The target was a cold-shock protein from Streptomycetaceae.

Target sequence: MSYDNKAEGQVKWFNSEKGFGFIAQDSEPDKPLPDVFVHYSAIIVEPGKYRELVDGQRVRFLITRGQKGLQAEEVEPLSKPVQGAHHRH

Starting minibinder sequence: QTLRERILRRKKKAAIKEFKELVAENLPALLKMSDAATKRVMNQMIYNLTIKKLPGGTSEEFRKMDKALGKVNKKLLKKIKKKKKKLAQ

Structure prediction before any mutation:
């Protein structure tokens, strides 16, 4: 099956203690896309790693539409956390 | 101030009130838990309240609600930890 419906973006913010945040989708400047809610349970991690994201981290993900709006599923980190977005508190 | 800002402020006040009520209702159980379990349960309360109060909320609204409840949570956790110490004496 095709993966053409996967989106990419950057973590806008993520609260690691409470396990949720938002992802800013990549978009054209004249065609903005809405931010997408992410819960930690949707994050794909290697065994033994925490299900968490950091601000500015690039991610690939599926978008689903529920009664509470858009939310991310199968969230895959694509890069190392960017400078100044480190939060392990 | 805009209508949206007034609505958010009212939702934050209501969420803070509900959070304090939930903590008070569950205080005996929270006092018997480990500090880590107490923190986890209270973080779950905050997550549930944030979702409940902000159906379809924006990233900014979620962040502001999370920050508001987080400030109250810090104060309540300190009070609970102090009370646990007194009960152990």
């Amino acid at each position: 099956m095709s993966y053409d419906n996967k989106a990419e973006g950057q973590v806008k913010w993520f609260n690691s203690e409470k396990g949720f945040g938002f992802i800013a989708q990549d978009s054209e400047p004249d065609k903005p896309l809405p931010d997408v809610f992410v819960h930690y349970s949707a994050i794909i991690v290697e065994p033994g790693k925490y299900r968490e994201l950091v601000d500015g981290q690039r991610v690939r993900f599926l978008i689903t539409r529920g009664q509470k709006g858009l939310q991310a599923e199968e969230v895959e980190p694509l890069s190392k956390p960017v400078q100044g977005a480190h939060h392990r508190h | 101030q805009t209508l949206r800002e007034r609505i958010l402020r009212r939702k934050k006040k209501a969420a803070i009130k509900e959070f304090k009520e939930l903590v008070a209702e569950n205080l005996p159980a929270l006092l018997k838990m480990s500090d880590a379990a107490t923190k986890r349960v209270m973080n779950q309360m905050i997550y549930n309240l944030t979702i409940k109060k902000l159906p379809g909320g924006t990233s900014e609204e979620f962040r502001k609600m999370d920050k508001a409840l987080g400030k109250v949570n810090k104060k309540l956790l300190k009070k609970i930890k102090k009370k646990k110490k007194k009960l152990a004496q």

All structures and effects described here were computed, not measured, and remain unverified predictions.

The first step changed Gly70 to Asp in the binder's third helix, and predicted affinity stayed about level. Glycine had only grazed target Lys18, whereas aspartate lay against it and formed a salt bridge. The new charge pair brought no clear benefit, and the starting design remained the parent sequence.

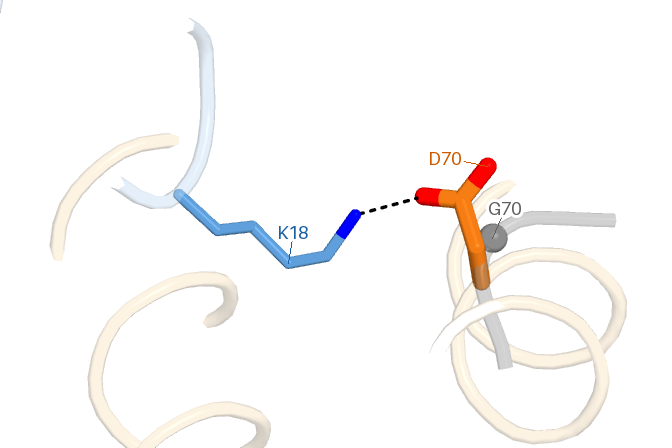
Gly70 to Asp beside target Lys18, with the old side chain in gray, the new one in orange and target residues in blue. Here and below, any dashes link polar atoms that lie close in one sampled model; a bond that most other predictions lack is treated as absent in the text.

Changing Asn43 to His, in the second helix, decreased predicted affinity. Asparagine had hydrogen-bonded to the backbone of target Glu17 and rested against target Lys18. The variant could not be placed reliably, but the bulkier ring may have fitted poorly so close to this loop.

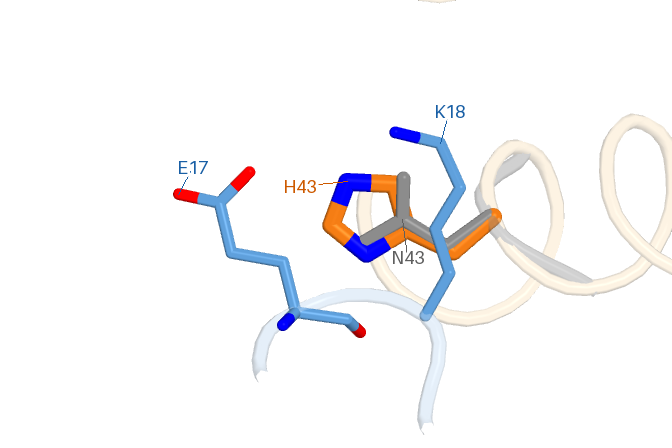
Asn43 to His with target Glu17 and Lys18.

With Phe62 to Val, in the third helix, predicted affinity decreased sharply. Phenylalanine had sat among Trp13, Phe20, Phe22 and Phe37, an aromatic patch on the target's strands. No dependable binding arrangement emerged for valine, which was probably too small to cover those rings.

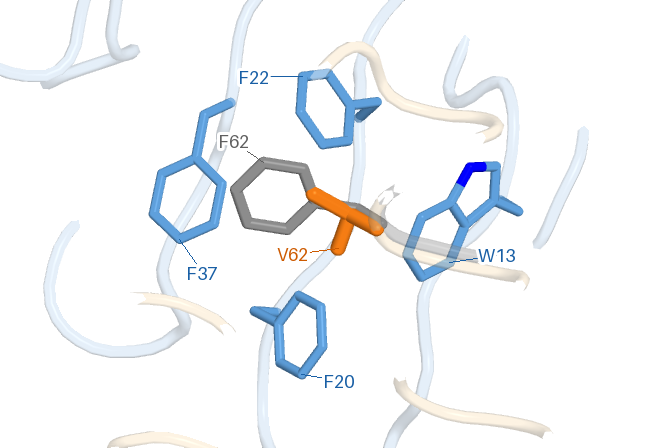
Phe62 to Val, laid onto the earlier design's pose, with target Trp13, Phe20, Phe22 and Phe37.

Asn73 to Gln, farther along the third helix, increased predicted affinity. Asparagine had made no lasting contact with the target, and the longer glutamine just reached target Lys18. So faint a contact did little to explain the gain. This variant became the parent sequence.

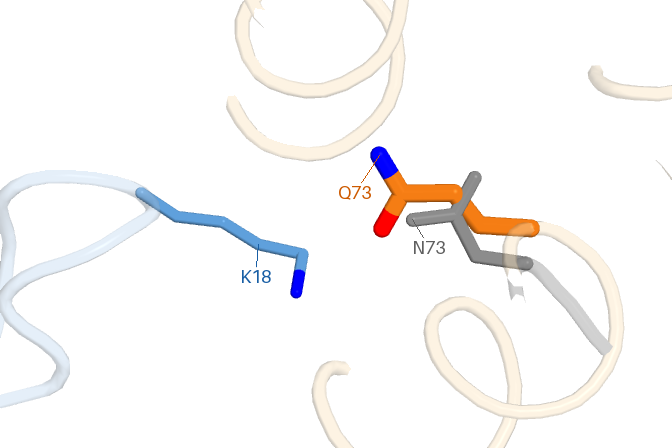
Asn73 to Gln near target Lys18.

A large decrease in predicted affinity followed Ser59 to Asp, also in the third helix. Serine had hydrogen-bonded to target Trp13 while tucked against target Phe22 and Asp35. The variant's position was uncertain, though the site plausibly lacked room for a larger side chain, and a negative charge beside Asp35 could have added repulsion.

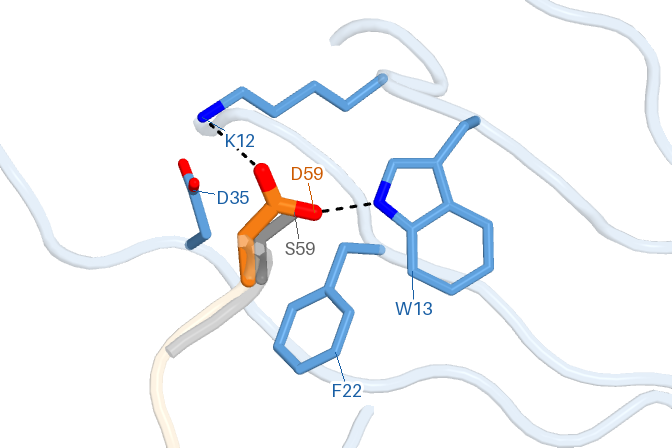
Ser59 to Asp with target Lys12, Trp13, Phe22 and Asp35.

The next step combined Tyr47 to His, Ser59 to Val and Asp66 to Glu, and predicted affinity decreased steeply. Tyr47, in the second helix, had lain against target Phe20, Phe37 and His39. Asp66, in the third, had hydrogen-bonded to target Asn15, formed a salt bridge with Lys18 and touched Phe20. Valine also lacked the hydroxyl that Ser59 had offered target Trp13. No reliable complex was predicted, and the loss could not be assigned to any one change.

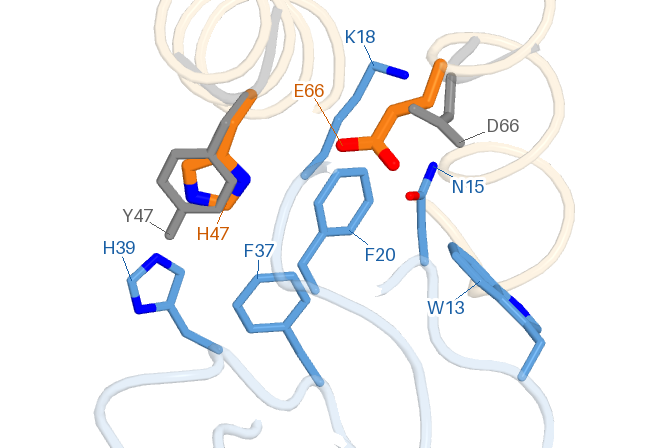
Tyr47 to His and Asp66 to Glu, laid onto the earlier design's pose, with target Trp13, Asn15, Lys18, Phe20, Phe37 and His39.

Predicted affinity decreased with Arg63 to Asn, in the third helix. Both side chains touched target Trp13, so the contacts alone did not account for the difference. Short, polar asparagine may have offered the tryptophan ring less nonpolar surface than the stem of arginine had.

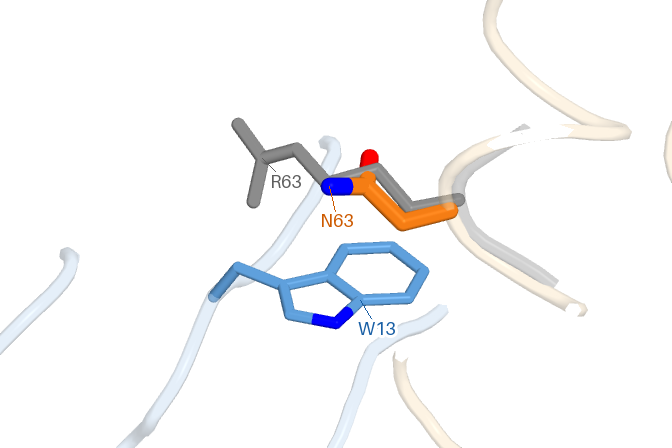
Arg63 to Asn against target Trp13.

Replacing Thr50 with Ile, in the second helix, increased predicted affinity. The partner was target Phe20 both before and after. Isoleucine kept threonine's branched shape but exchanged its hydroxyl for hydrocarbon, which likely suited the aromatic surface better. Ile50 joined Gln73 in the parent sequence.

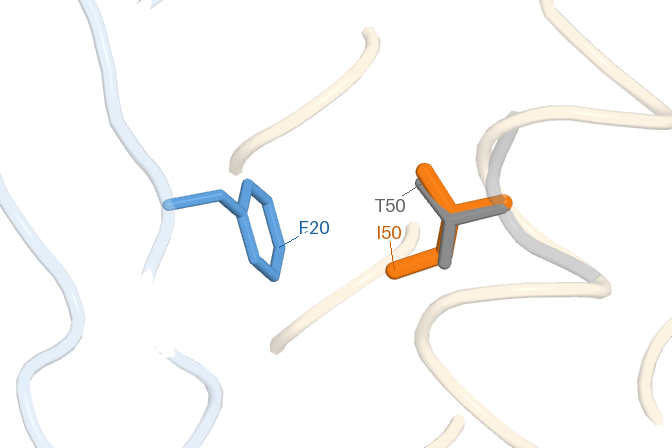
Thr50 to Ile against target Phe20.

Together, Tyr47 to Ile, Pro55 to Leu and Phe62 to His greatly decreased predicted affinity. Ile47 touched target Lys18 and Phe20 but no longer reached Phe37 or His39, and His62 retained only Phe22 from the aromatic patch. In the loop between the helices, Pro55 had brushed target Lys68, and leucine was similarly marginal along target Gln67 to Gly69. Binder Ser59 switched its hydrogen bond from Trp13 to Asp35, and binder Arg63 gained a salt bridge with target Asp55. Reduced aromatic packing was a likely cause, although the changes were not separated.

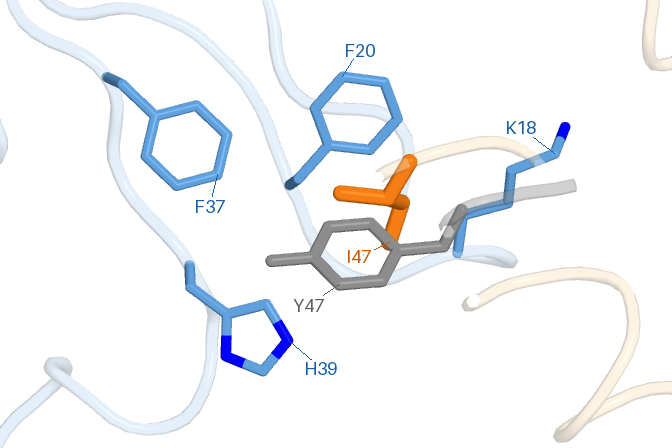
Tyr47 to Ile with target Lys18, Phe20, Phe37 and His39.

Asp66 to Glu on its own caused a large decrease in predicted affinity. Glutamate kept the hydrogen bond to target Asn15, the salt bridge with Lys18 and the contact with Phe20, and binder Gln73 even gained a hydrogen bond to Lys18. These contacts did not explain the loss. One possibility was that the site fitted aspartate so closely that an extra methylene strained it.

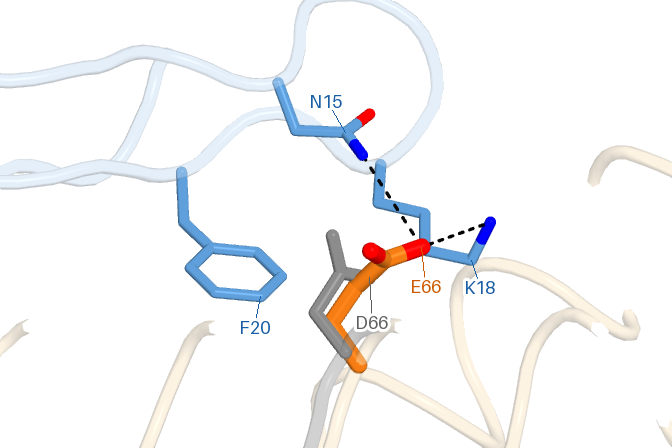
Asp66 to Glu with target Asn15, Lys18 and Phe20.

When Tyr47 to Asp, Phe62 to His and Arg63 to Lys were made together, predicted affinity decreased heavily. The original residues had all lain on the target's aromatic patch, and the variant found no convincing placement. Putting charged or polar groups where the two large rings had been probably suited that surface badly, but individual effects could not be distinguished.

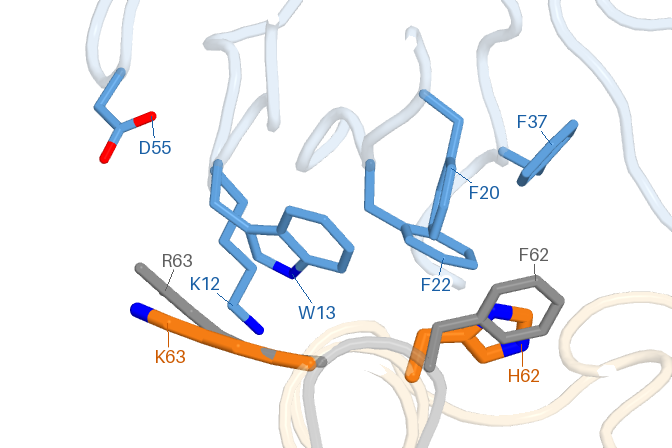
Phe62 to His and Arg63 to Lys with target Lys12, Trp13, Phe20, Phe22, Phe37 and Asp55.

Arg63 to Leu left predicted affinity essentially unchanged. Leucine rested on target Trp13 as arginine had. Set beside the asparagine result, this suggested that nonpolar surface mattered more here than positive charge. The parent sequence kept arginine.

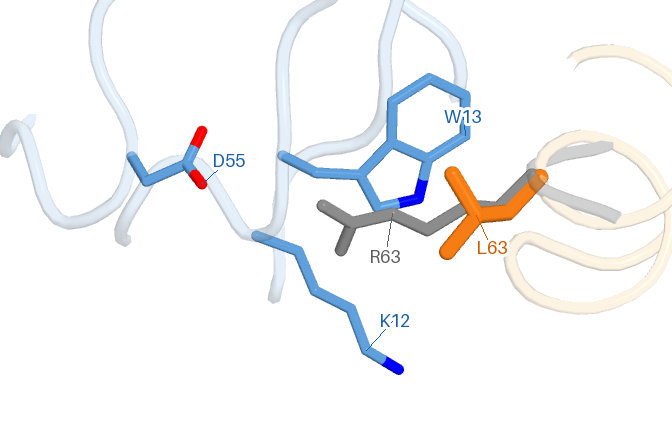
Arg63 to Leu with target Lys12, Trp13 and Asp55.

For Ser59 to Phe, the decrease in predicted affinity was large, and the binder could not be positioned with confidence. Phenylalanine had no hydroxyl to hydrogen-bond with target Trp13 and needed far more space beside target Phe22 and Asp35. As with aspartate, the result pointed to a tight site suited to a small side chain.

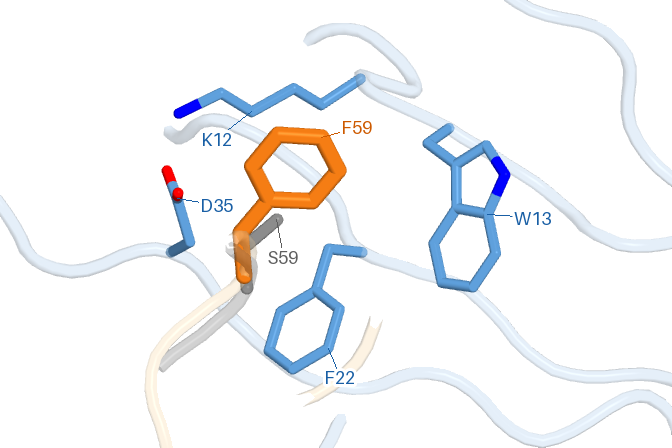
Ser59 to Phe with target Lys12, Trp13, Phe22 and Asp35.

Changing Asp66 to Met decreased predicted affinity sharply. Methionine lay against target Trp13, Asn15, Lys18 and Phe20 but made neither of aspartate's polar bonds. Binder Asn43 and Gln73 gained hydrogen bonds to Lys18, while binder Ser59 lost touch with target Asp35. Since glutamate had also fared poorly, the site seemed to need aspartate's short reach, and probably its charge as well.

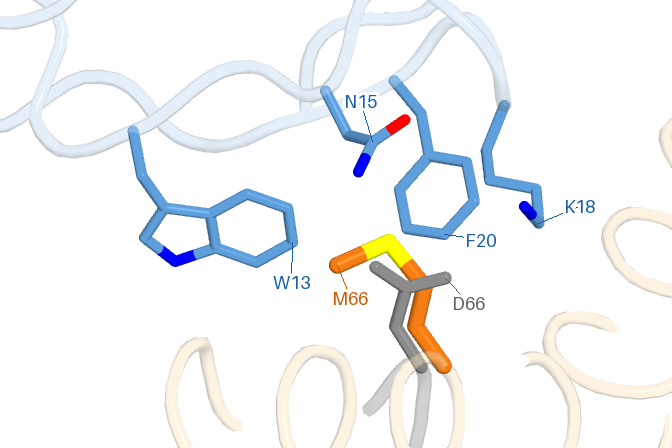
Asp66 to Met with target Trp13, Asn15, Lys18 and Phe20.

Lys39 to Arg, Ile51 to Tyr and Asp66 to Arg, made in one step, greatly decreased predicted affinity. In the second helix, Lys39 had formed a salt bridge with target Glu17, and Ile51 had touched target Phe37 and Lys68. The variant gave no trustworthy complex. A long, positive side chain at position 66, facing target Lys18, was a plausible culprit, though the other changes may have contributed.

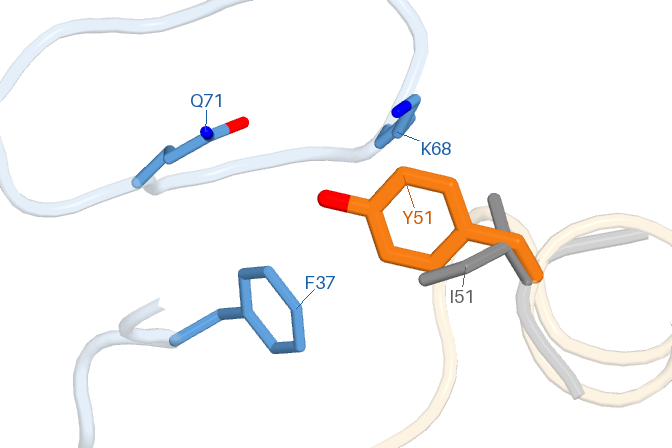
Ile51 to Tyr, laid onto the earlier design's pose, with target Phe37, Lys68 and Gln71.

Predicted affinity increased with the combination of Ile46 to Glu, Gly70 to Asp and Lys83 to Leu. In the second helix, Glu46 kept isoleucine's contact with target Lys18 and added a salt bridge. Asp70 formed a salt bridge with the same lysine, while binder Asn43 lost its hydrogen bond to the Glu17 backbone. Position 83, late in the third helix, made no stable target contact with either side chain. Surrounding Lys18 with negative charge may have helped, but Asp70 alone had been neutral earlier and no single change could be credited. All three entered the parent sequence.

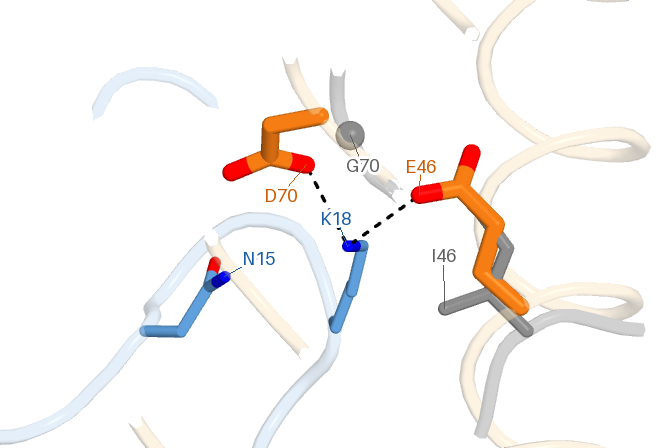
Ile46 to Glu and Gly70 to Asp with target Asn15 and Lys18.

Arg63 to Lys made little difference to predicted affinity. Lysine preserved the contact with target Trp13, presumably through a hydrocarbon stem much like arginine's. The change was not carried forward.

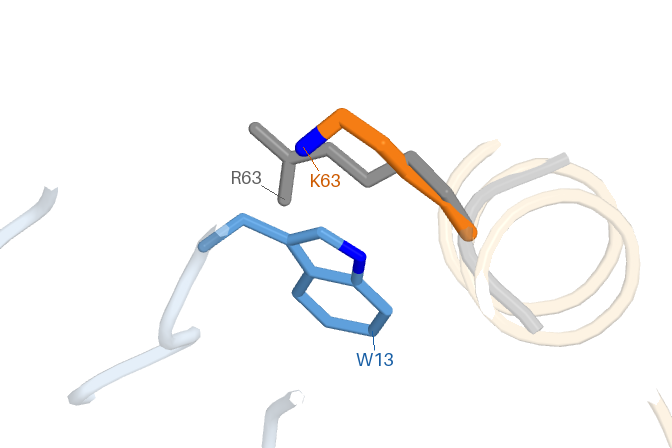
Arg63 to Lys against target Trp13.

With Lys39 to Arg alone, predicted affinity held steady. Either side chain formed the salt bridge with target Glu17, so the shape of the positive group appeared unimportant. Lysine was retained.

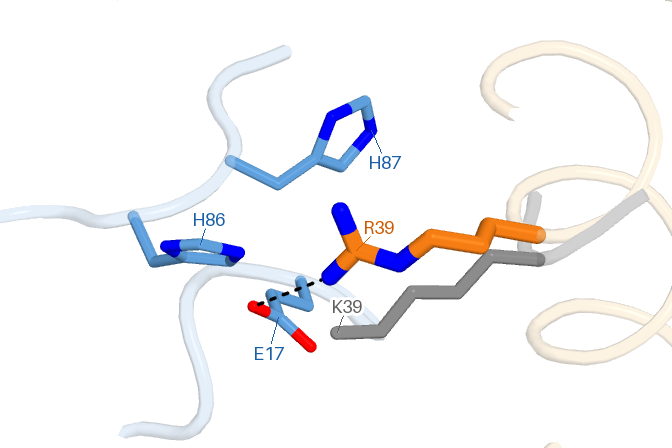
Lys39 to Arg with target Glu17, His86 and His87.

The best design carried Ile46 to Glu, Thr50 to Ile, Gly70 to Asp, Asn73 to Gln and Lys83 to Leu. Its predicted affinity was greatly increased over the start, and its interface was modelled with confidence.

Final sequence: QTLRERILRRKKKAAIKEFKELVAENLPALLKMSDAATKRVMNQMEYNLIIKKLPGGTSEEFRKMDKALDKVQKKLLKKIKKLKKKLAQ

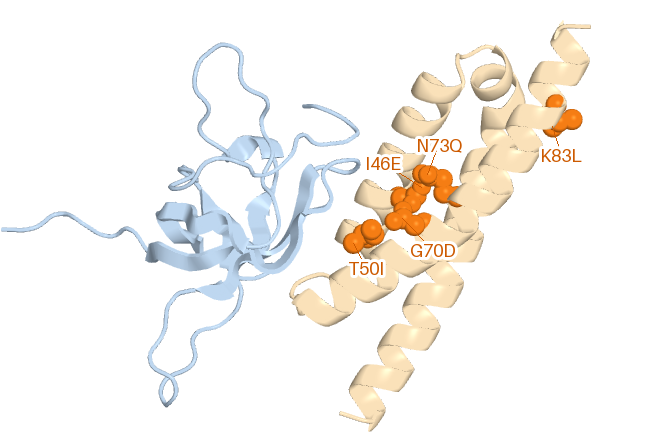
The whole final complex, with the target in pale blue, the binder in pale orange and side chains that differ from the start as orange spheres.

Overall, the predictions favored a binder that covered the target's aromatic patch with rings and hydrocarbon. Binder Phe62 was central, Tyr47 lay on target Phe20 and His39, and Ile50 and Ile51 met Phe20 and Phe37, respectively. Against target Trp13, position 63 accepted arginine, lysine or leucine, and small Ser59 supplied a hydrogen bond.

Around the target's Asn15, Glu17 and Lys18, the predictions favored closely fitted polar side chains. These were Asp66 in particular, Glu46 and Asp70 as further partners for Lys18, asparagine at 43, and lysine or arginine at 39 opposite Glu17. Glutamine was preferred at 73 for unclear reasons, and the backbone of binder Gly56 hydrogen-bonded to that of target Lys68.

The changes to avoid, by these predictions, were enlarging Ser59, lengthening Asp66 even with its charge preserved, shrinking Phe62, and placing histidine at 43 or asparagine at 63. Replacing Tyr47 also looked unfavorable, although it was tried only alongside other changes.